Side-chain replacements in an antibody Fv modelled against a Sphingomonas KTSC domain

The site on this KTSC domain-containing protein from Sphingomonas posed a mixed chemical problem. Its helices and loops set nonpolar side chains, which favor burial, among amides and lysines, which need polar partners when water is displaced.

Target sequence: MRPKRLNSSIIDRVVFDDDAQTLLISFKQSGRYLYSGVPRAIYDALGKAASAGTYFNQCIKGQFPCRPERRRHRPGG

Starting Fv: VH: DVQLQESGPSLVKPSQTLSLTCSVTGDSITKFRYSWIRKFPGNRLEYMGYVYDKDDTNYNPSLKSRISITRDTSKNQYYLDLNSVTTEDTATYYCANIDRGYWGQGTLVTVSA VL: DIVLTQSPATLSVTPGNSVSLSCRASQSLIGLVHWYQQKSHESPRLLIKATSDRVSGIPSRFSGSGSGTDFTLSINSVETEDFGMYFCQQAHKGPYTFGGGTKLEIK

Co-folded model of the target and the binder:
Amino acid sequence: MRPKRLNSSIIDRVVFDDDAQTLLISFKQSGRYLYSGVPRAIYDALGKAASAGTYFNQCIKGQFPCRPERRRHRPGG
Amino acid sequence: DVQLQESGPSLVKPSQTLSLTCSVTGDSITKFRYSWIRKFPGNRLEYMGYVYDKDDTNYNPSLKSRISITRDTSKNQYYLDLNSVTTEDTATYYCANIDRGYWGQGTLVTVSA
Amino acid sequence: DIVLTQSPATLSVTPGNSVSLSCRASQSLIGLVHWYQQKSHESPRLLIKATSDRVSGIPSRFSGSGSGTDFTLSINSVETEDFGMYFCQQAHKGPYTFGGGTKLEIK
């Protein structure tokens, strides 16, 4: 899956995994969040939206399970 | 498993406030939009509104002067207050997370003198 | 408000035949139309989310399609347990709204 950069004041980029139906959103100011159970149609619409931030607030925020994506402990390094 | 359960009065007099509680188990109400929906006689569904946080509450404009949806995150409950009811507010009231398909059993509230 | 108009109001069908239920929106929607089934004395049951994404456990004879203002729920080879009310619902823009419903009944 390749990251997709978006034209948005709050979203830097997204990664969608169609098999897992997950949407990883990297926010410019608040880190990364993994959204679960996201249909491809929502991902497609986010990428086509005139404002990805507005679309997120209207159609994704509070509607799908999410968790912060945290940096793992680095072994051996 | 996520479960939702409505509770409150089954009979309310006209002009009073209808107050209902939704108790949610199996998930935190802070993570999702939680909604109230009602079904009128004749099978018409009306979306009443949702609560998510202080800045993301949304009400049906036809109800906006009479409705308040609030939550108590420590009890994992959210609430419906509908003021100044009339007999036209007689309906089965559901609490729900509509985007994930979780609904309560519904509670019939009759508004009658 | 976004008005959803469902047609027909009642659809009579012989089991085994296929049907399509229509939902038309008063403005263009981007991907957030849900379809519900409600049988007598039951809570609504989510069948299809986001226009075409069938919920786990829903039989494959149910499918959803559409874009813009026109959305369809299709039921291939209707079975006797499929009779009841069907509602479309938009979650594109608050306030969310339901269609008026289509009653699917035995012919």

All structures and outcomes here were computed, and none was measured in a laboratory. Residues are numbered sequentially along each chain, rather than by an antibody scheme. Each design was made from the best one so far, called the parent. The starting Fv had no reliable modelled placement on the target.

(1) Replacing heavy-chain phenylalanine 32 with tyrosine, in CDR-H1, was expected to weaken binding. The change added only a hydroxyl to the ring, but neither version docked convincingly, so no particular contact could be blamed.

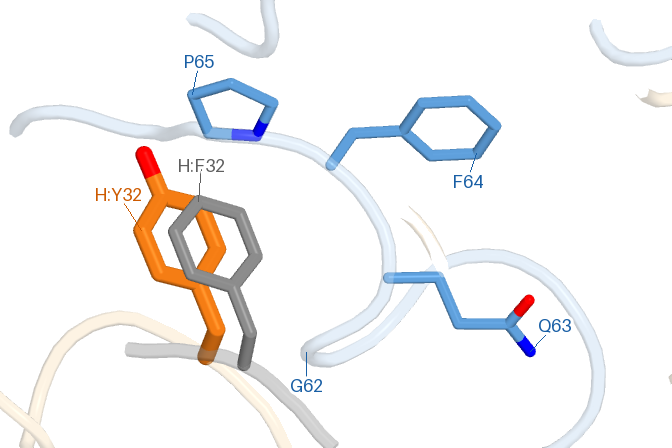
Heavy-chain phenylalanine 32 to tyrosine with target Gly62, Gln63, Phe64 and Pro65; old side chains are gray, new ones orange and target residues blue. Throughout, dashed lines are the polar contacts of just the one model drawn; only those that persist from model to model count as bonds in the text.

(2) Against the parent, the design with heavy-chain phenylalanine 32 to glutamine and heavy-chain tyrosine 52 to glutamate lost on predicted affinity. Aromatic rings in CDR-H1 and CDR-H2 gave way to polar groups, which cost more to bury. The pose stayed uncertain, leaving the cause open.

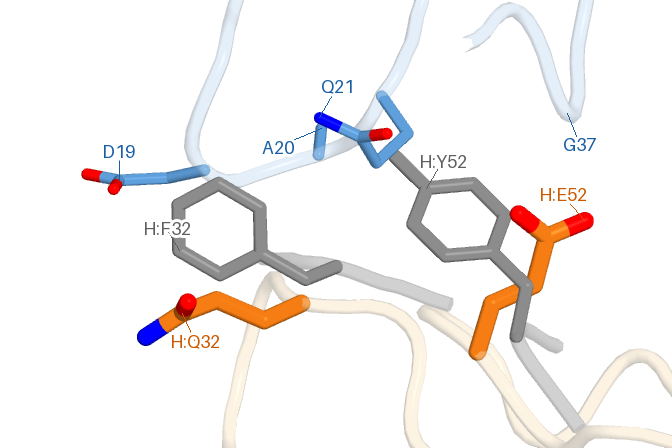
Heavy-chain phenylalanine 32 to glutamine and tyrosine 52 to glutamate, with target Asp19, Ala20, Gln21 and Gly37 and the old binder overlaid on the new pose.

(3) When heavy-chain phenylalanine 32 to alanine and heavy-chain aspartate 99 to glutamate were introduced, predicted affinity fell. The first removed a ring and the second lengthened an acidic side chain in CDR-H3. No dependable interface emerged to separate their effects.

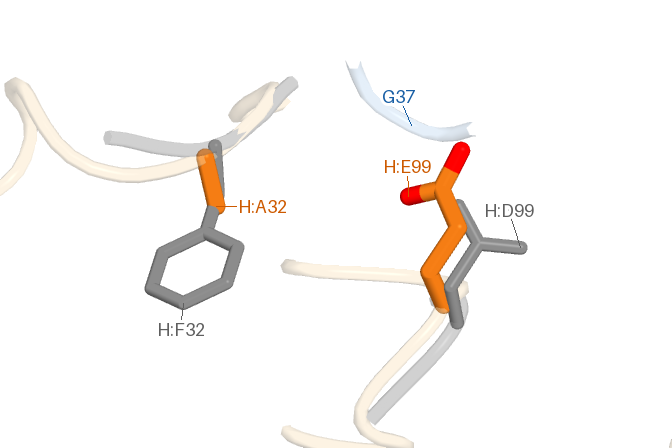
Heavy-chain phenylalanine 32 to alanine and aspartate 99 to glutamate, with target Gly37 and the old binder overlaid on the new pose.

(4) Heavy-chain phenylalanine 32 to histidine, with light-chain leucine 32 to isoleucine, was expected to weaken binding. Histidine offered a smaller, more polar ring, while isoleucine moved a branch nearer the CDR-L1 backbone. The docking was again too doubtful to explain the result.

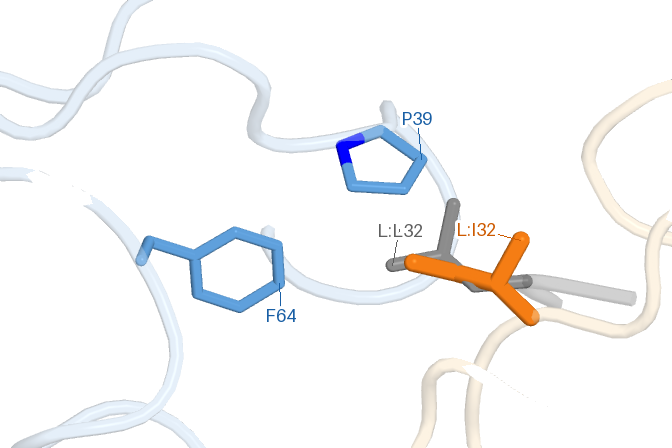
Light-chain leucine 32 to isoleucine, with target Pro39 and Phe64 and the old binder overlaid on the new pose.

(5) The design with heavy-chain aspartate 99 to glycine and light-chain tyrosine 96 to proline roughly tied with the parent on predicted affinity. Heavy-chain Gly99 formed a backbone hydrogen bond to target Gln63, while light-chain Pro96, in CDR-L3, made no lasting contact. The bond brought no clear advantage, and the parent was retained.

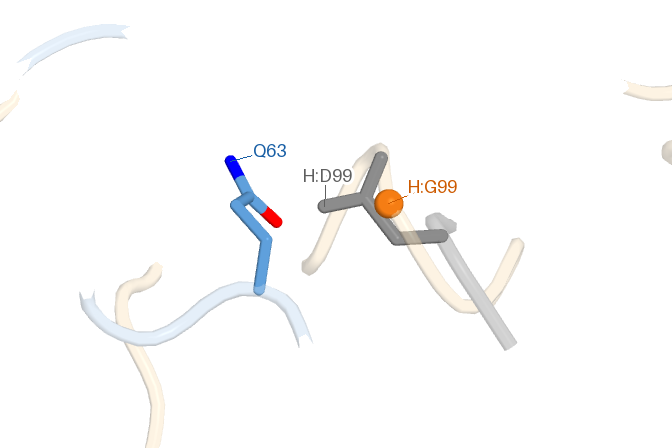
Heavy-chain aspartate 99 to glycine, with target Gln63.

(6) With heavy-chain phenylalanine 32 to leucine and light-chain alanine 91 to phenylalanine in place, predicted affinity dropped. CDR-H1 lost an aromatic ring and CDR-L3 gained one. Without a trustworthy pose, lost packing could not be distinguished from crowding.

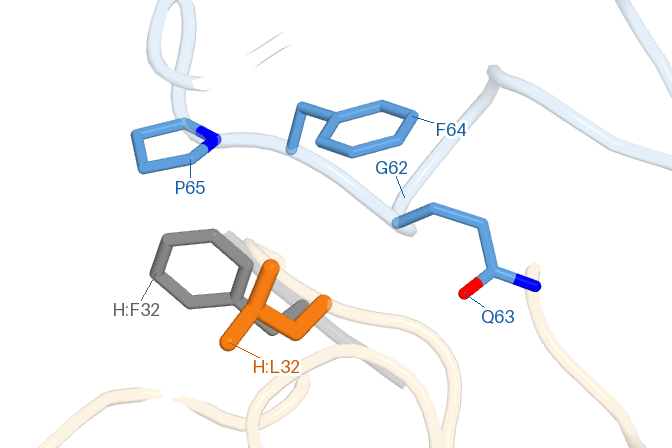
Heavy-chain phenylalanine 32 to leucine, with target Gly62, Gln63, Phe64 and Pro65.

(7) Heavy-chain arginine 33 to tyrosine, together with heavy-chain tyrosine 52 to leucine, was expected to reduce binding. The pair removed a flexible cation from CDR-H1 and a ring from CDR-H2. The placement remained unresolved and offered no explanation.

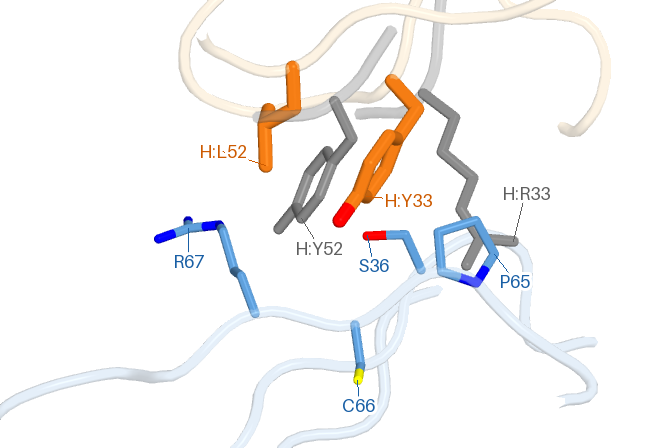
Heavy-chain arginine 33 to tyrosine and tyrosine 52 to leucine, with target Ser36, Pro65, Cys66 and Arg67 and the old binder overlaid on the new pose.

(8) The design with heavy-chain arginine 33 to lysine and light-chain isoleucine 30 to phenylalanine about matched the parent on predicted affinity. It preserved the positive charge in CDR-H1 and enlarged a nonpolar residue in CDR-L1, but produced no settled pose. The starting Fv remained the parent.

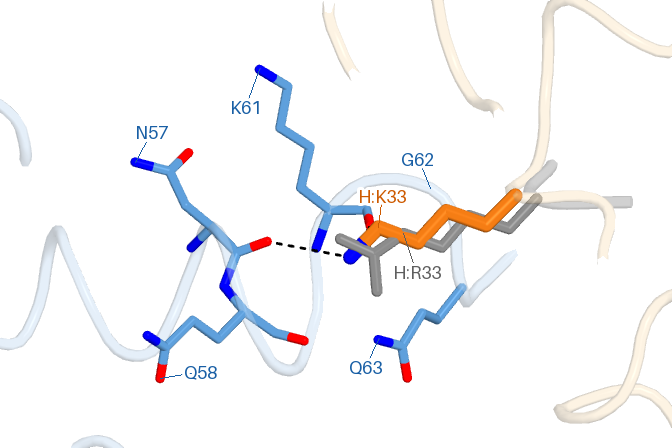
Heavy-chain arginine 33 to lysine, with target Asn57, Gln58, Lys61, Gly62 and Gln63.

(9) When light-chain glycine 31 to alanine and light-chain histidine 92 to glutamate were introduced, predicted affinity rose. The Fv now had a defined placement, with light-chain Ala31 grazing target Ala41 and Ile42, and light-chain Glu92 just reaching target Cys59. Such faint contacts hardly explained the gain, although alanine may have stiffened CDR-L1. Both replacements were carried forward.

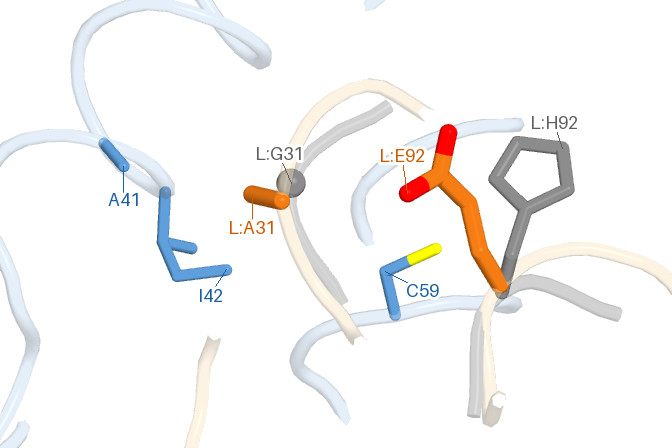
Light-chain glycine 31 to alanine and histidine 92 to glutamate, with target Ala41, Ile42 and Cys59.

(10) Heavy-chain arginine 33 to lysine, with heavy-chain aspartate 99 to methionine, was expected to improve binding. Like the arginine, heavy-chain Lys33 hydrogen-bonded to the backbone of target Asn57, Gln58 and Lys61 and paired backbones with target Gly62, but it gave up the packing and hydrogen bond with target Gln63. Heavy-chain Asp99 had rested against that glutamine, and Met99 also reached target Phe64. An uncharged, flexible side chain plausibly suited this aromatic neighbor, though neither replacement was isolated. Both were kept.

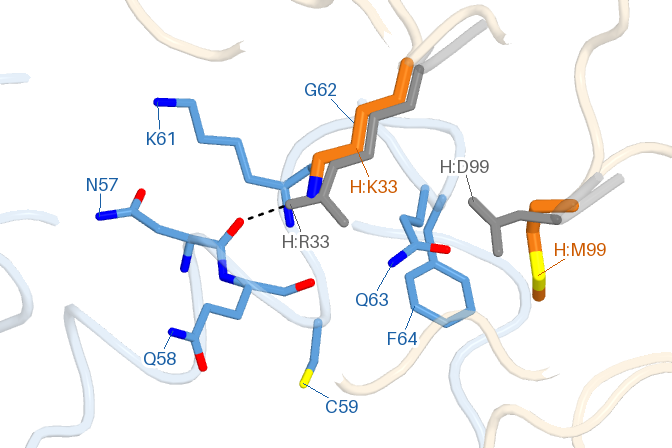
Heavy-chain arginine 33 to lysine and aspartate 99 to methionine, with target Asn57, Gln58, Cys59, Lys61, Gly62, Gln63 and Phe64.

(11) Against the parent, the design with light-chain isoleucine 30 to leucine won on predicted affinity. Isoleucine had packed only against target Ala45, whereas leucine also met target Ala49 and Tyr55. Because the two side chains are isomers, the gain probably came from shape, with the more distant branch fitting this nonpolar patch better. The leucine was carried forward.

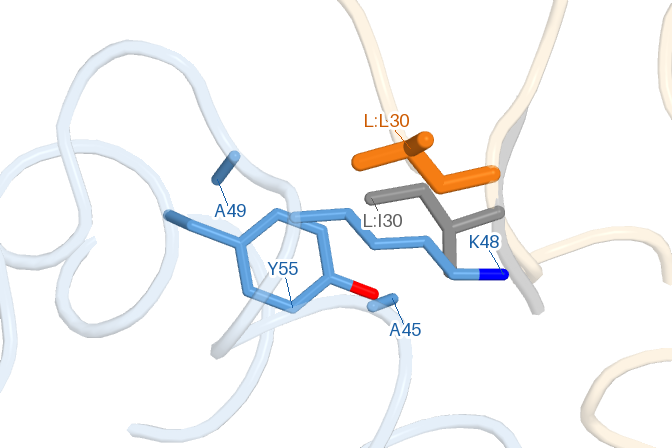
Light-chain isoleucine 30 to leucine, with target Ala45, Lys48, Ala49 and Tyr55 and the old binder overlaid on the new pose.

(12) With light-chain leucine 32 to asparagine and light-chain tyrosine 96 to lysine in place, predicted affinity increased. Light-chain Leu32 had lain against target Ile42 and Cys59. The asparagine kept the cysteine contact, and both packed against and hydrogen-bonded to target Tyr55. Light-chain Tyr96 had bonded to the backbone of target Gln58, whereas Lys96 found no stable partner.

Elsewhere, heavy-chain Asp56 gained a salt bridge to target Lys61, light-chain Leu30 reached target Lys48, and light-chain Glu92 settled against target Cys59. These gains suggested a resettling of the interface that outweighed the lost bond. This design became the parent.

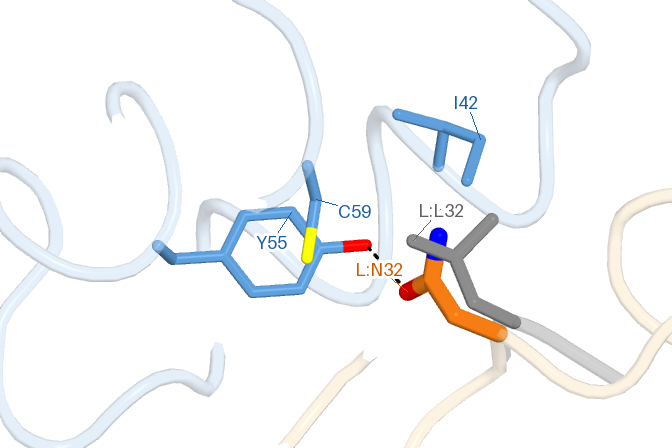
Light-chain leucine 32 to asparagine, with target Ile42, Tyr55 and Cys59.

(13) Heavy-chain lysine 33 to histidine, with heavy-chain arginine 100 to leucine, was expected to leave binding about unchanged. The histidine kept the backbone bonds to target Lys61 and Gly62, lost that to target Asn57, and added packing on target Gln63. Heavy-chain Phe32 lost its contact with that glutamine, and Leu100 lacked the arginine's slight touch on it. The exchanges apparently balanced, and the parent stood.

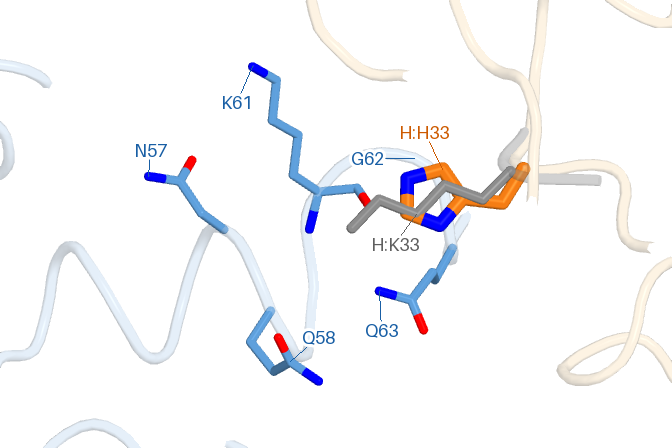
Heavy-chain lysine 33 to histidine, with target Asn57, Gln58, Lys61, Gly62 and Gln63.

(14) The design with light-chain lysine 93 to arginine drew level with the parent on predicted affinity. Both cations only brushed target Gln58, so this CDR-L3 position probably offered little for the larger group to engage. The lysine stayed.

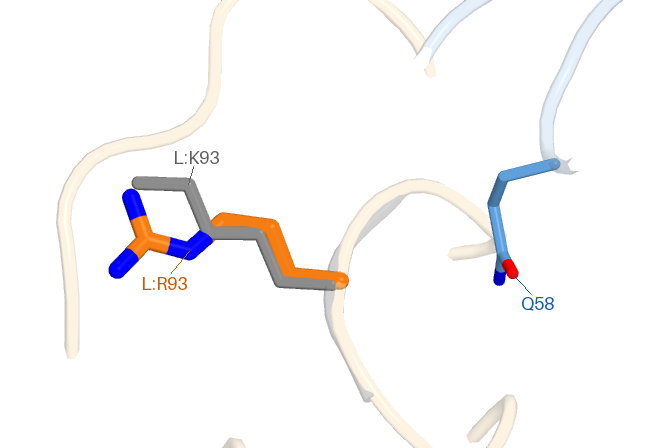
Light-chain lysine 93 to arginine, with target Gln58.

(15) When heavy-chain tyrosine 52 to leucine and light-chain alanine 91 to glycine were introduced, predicted affinity held. The leucine covered target Lys61 and Gly62 as the tyrosine had, suggesting that a ring was not essential here. The glycine exchanged faint contacts with target Gln58 and Cys59 for a backbone hydrogen bond to the glutamine. Neither was kept.

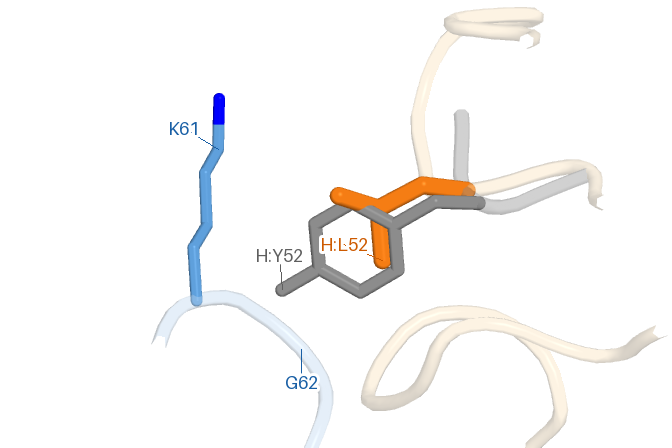
Heavy-chain tyrosine 52 to leucine, with target Lys61 and Gly62.

(16) Light-chain aspartate 53 to threonine, in CDR-L2, was expected to leave binding much as it was. Both residues leaned on target Pro39, which has no charge or hydrogen-bond donor, so the carboxylate was probably dispensable. The parent was unchanged.

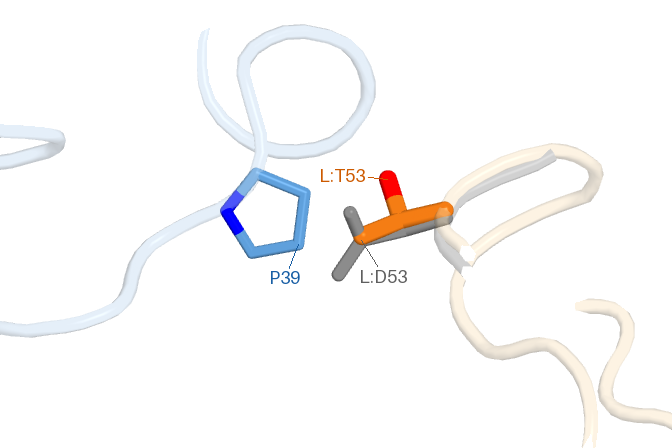
Light-chain aspartate 53 to threonine, with target Pro39.

(17) The design combining light-chain aspartate 53 to threonine with light-chain alanine 91 to glycine tied with the parent on predicted affinity. The contact with target Pro39 persisted, and the glycine again bonded through its backbone to target Gln58. Since the threonine alone had been neutral, the glycine appeared to add little, perhaps because extra flexibility offset its bond. Neither was adopted.

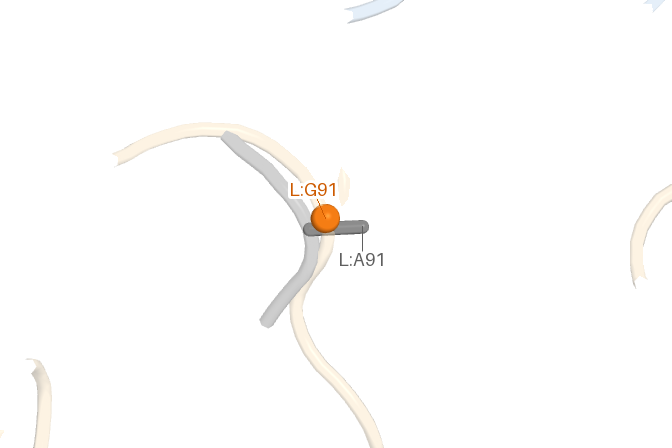
Light-chain alanine 91 to glycine, with no target residue near enough to be drawn.

(18) With light-chain leucine 30 to phenylalanine and light-chain glycine 94 to lysine in place, predicted affinity fell. The phenylalanine met the same target residues as the leucine, Ala45, Lys48 and Ala49. The lysine packed against target Gln58 but lacked the glycine's backbone hydrogen bond to it, and light-chain Asn32 lost its bond to target Tyr55. These losses probably explained the decline, although either replacement could have disturbed the loops. The parent was retained.

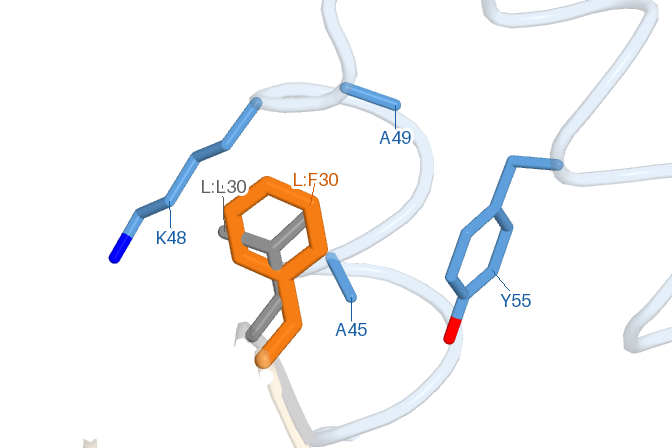
Light-chain leucine 30 to phenylalanine, with target Ala45, Lys48, Ala49 and Tyr55.

Design 12 was the best overall, with a confidently modelled interface and far better predicted binding than the start. It carried the new heavy-chain residues Lys33 and Met99 and light-chain residues Leu30, Ala31, Asn32, Glu92 and Lys96.

Final Fv: VH: DVQLQESGPSLVKPSQTLSLTCSVTGDSITKFKYSWIRKFPGNRLEYMGYVYDKDDTNYNPSLKSRISITRDTSKNQYYLDLNSVTTEDTATYYCANIMRGYWGQGTLVTVSA VL: DIVLTQSPATLSVTPGNSVSLSCRASQSLLANVHWYQQKSHESPRLLIKATSDRVSGIPSRFSGSGSGTDFTLSINSVETEDFGMYFCQQAEKGPKTFGGGTKLEIK

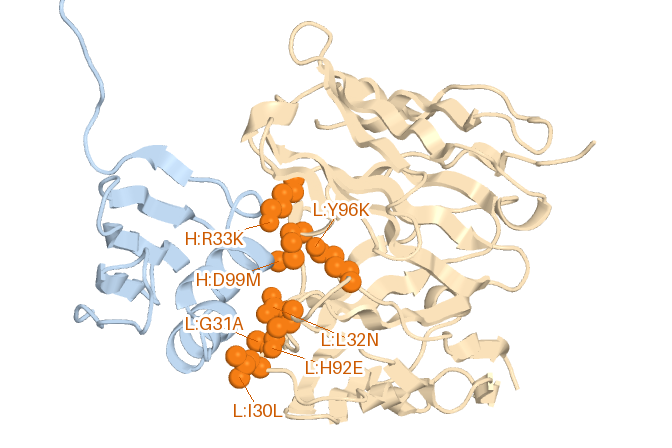
The final complex, with the target pale blue, the binder pale orange and side chains differing from the start shown as orange spheres.

On the target stretch from Asn57 to Pro65, the predictions favored backbone hydrogen bonding surrounded by nonpolar packing. Heavy-chain position 33 suited a donor such as lysine, Met99 covered target Gln63 and Phe64, and Asp56 countered the charge of target Lys61. Heavy-chain Phe32 lay along target Gly62 to Pro65, and heavy-chain position 52 accepted tyrosine or leucine.

On the target's helical surface, they favored light-chain Leu30 against Ala45, Lys48 and Ala49, and a small light-chain Ala31 against Ala41. Light-chain Asn32 supplied a compact polar partner for target Tyr55, Glu92 packed against target Tyr55 and Cys59, and Gly94 bonded to target Gln58. Light-chain Ala50 covered target Pro39 and Ile42, while light-chain positions 53, 91 and 93 tolerated the modest changes tried. Of the favored replacements, only Leu30 was tested alone.

The predictions argued against adding bulk at light-chain positions 30 and 94 together. They also discouraged replacing heavy-chain Phe32, since every such design fared worse, although all had uncertain poses and only tyrosine was tried by itself.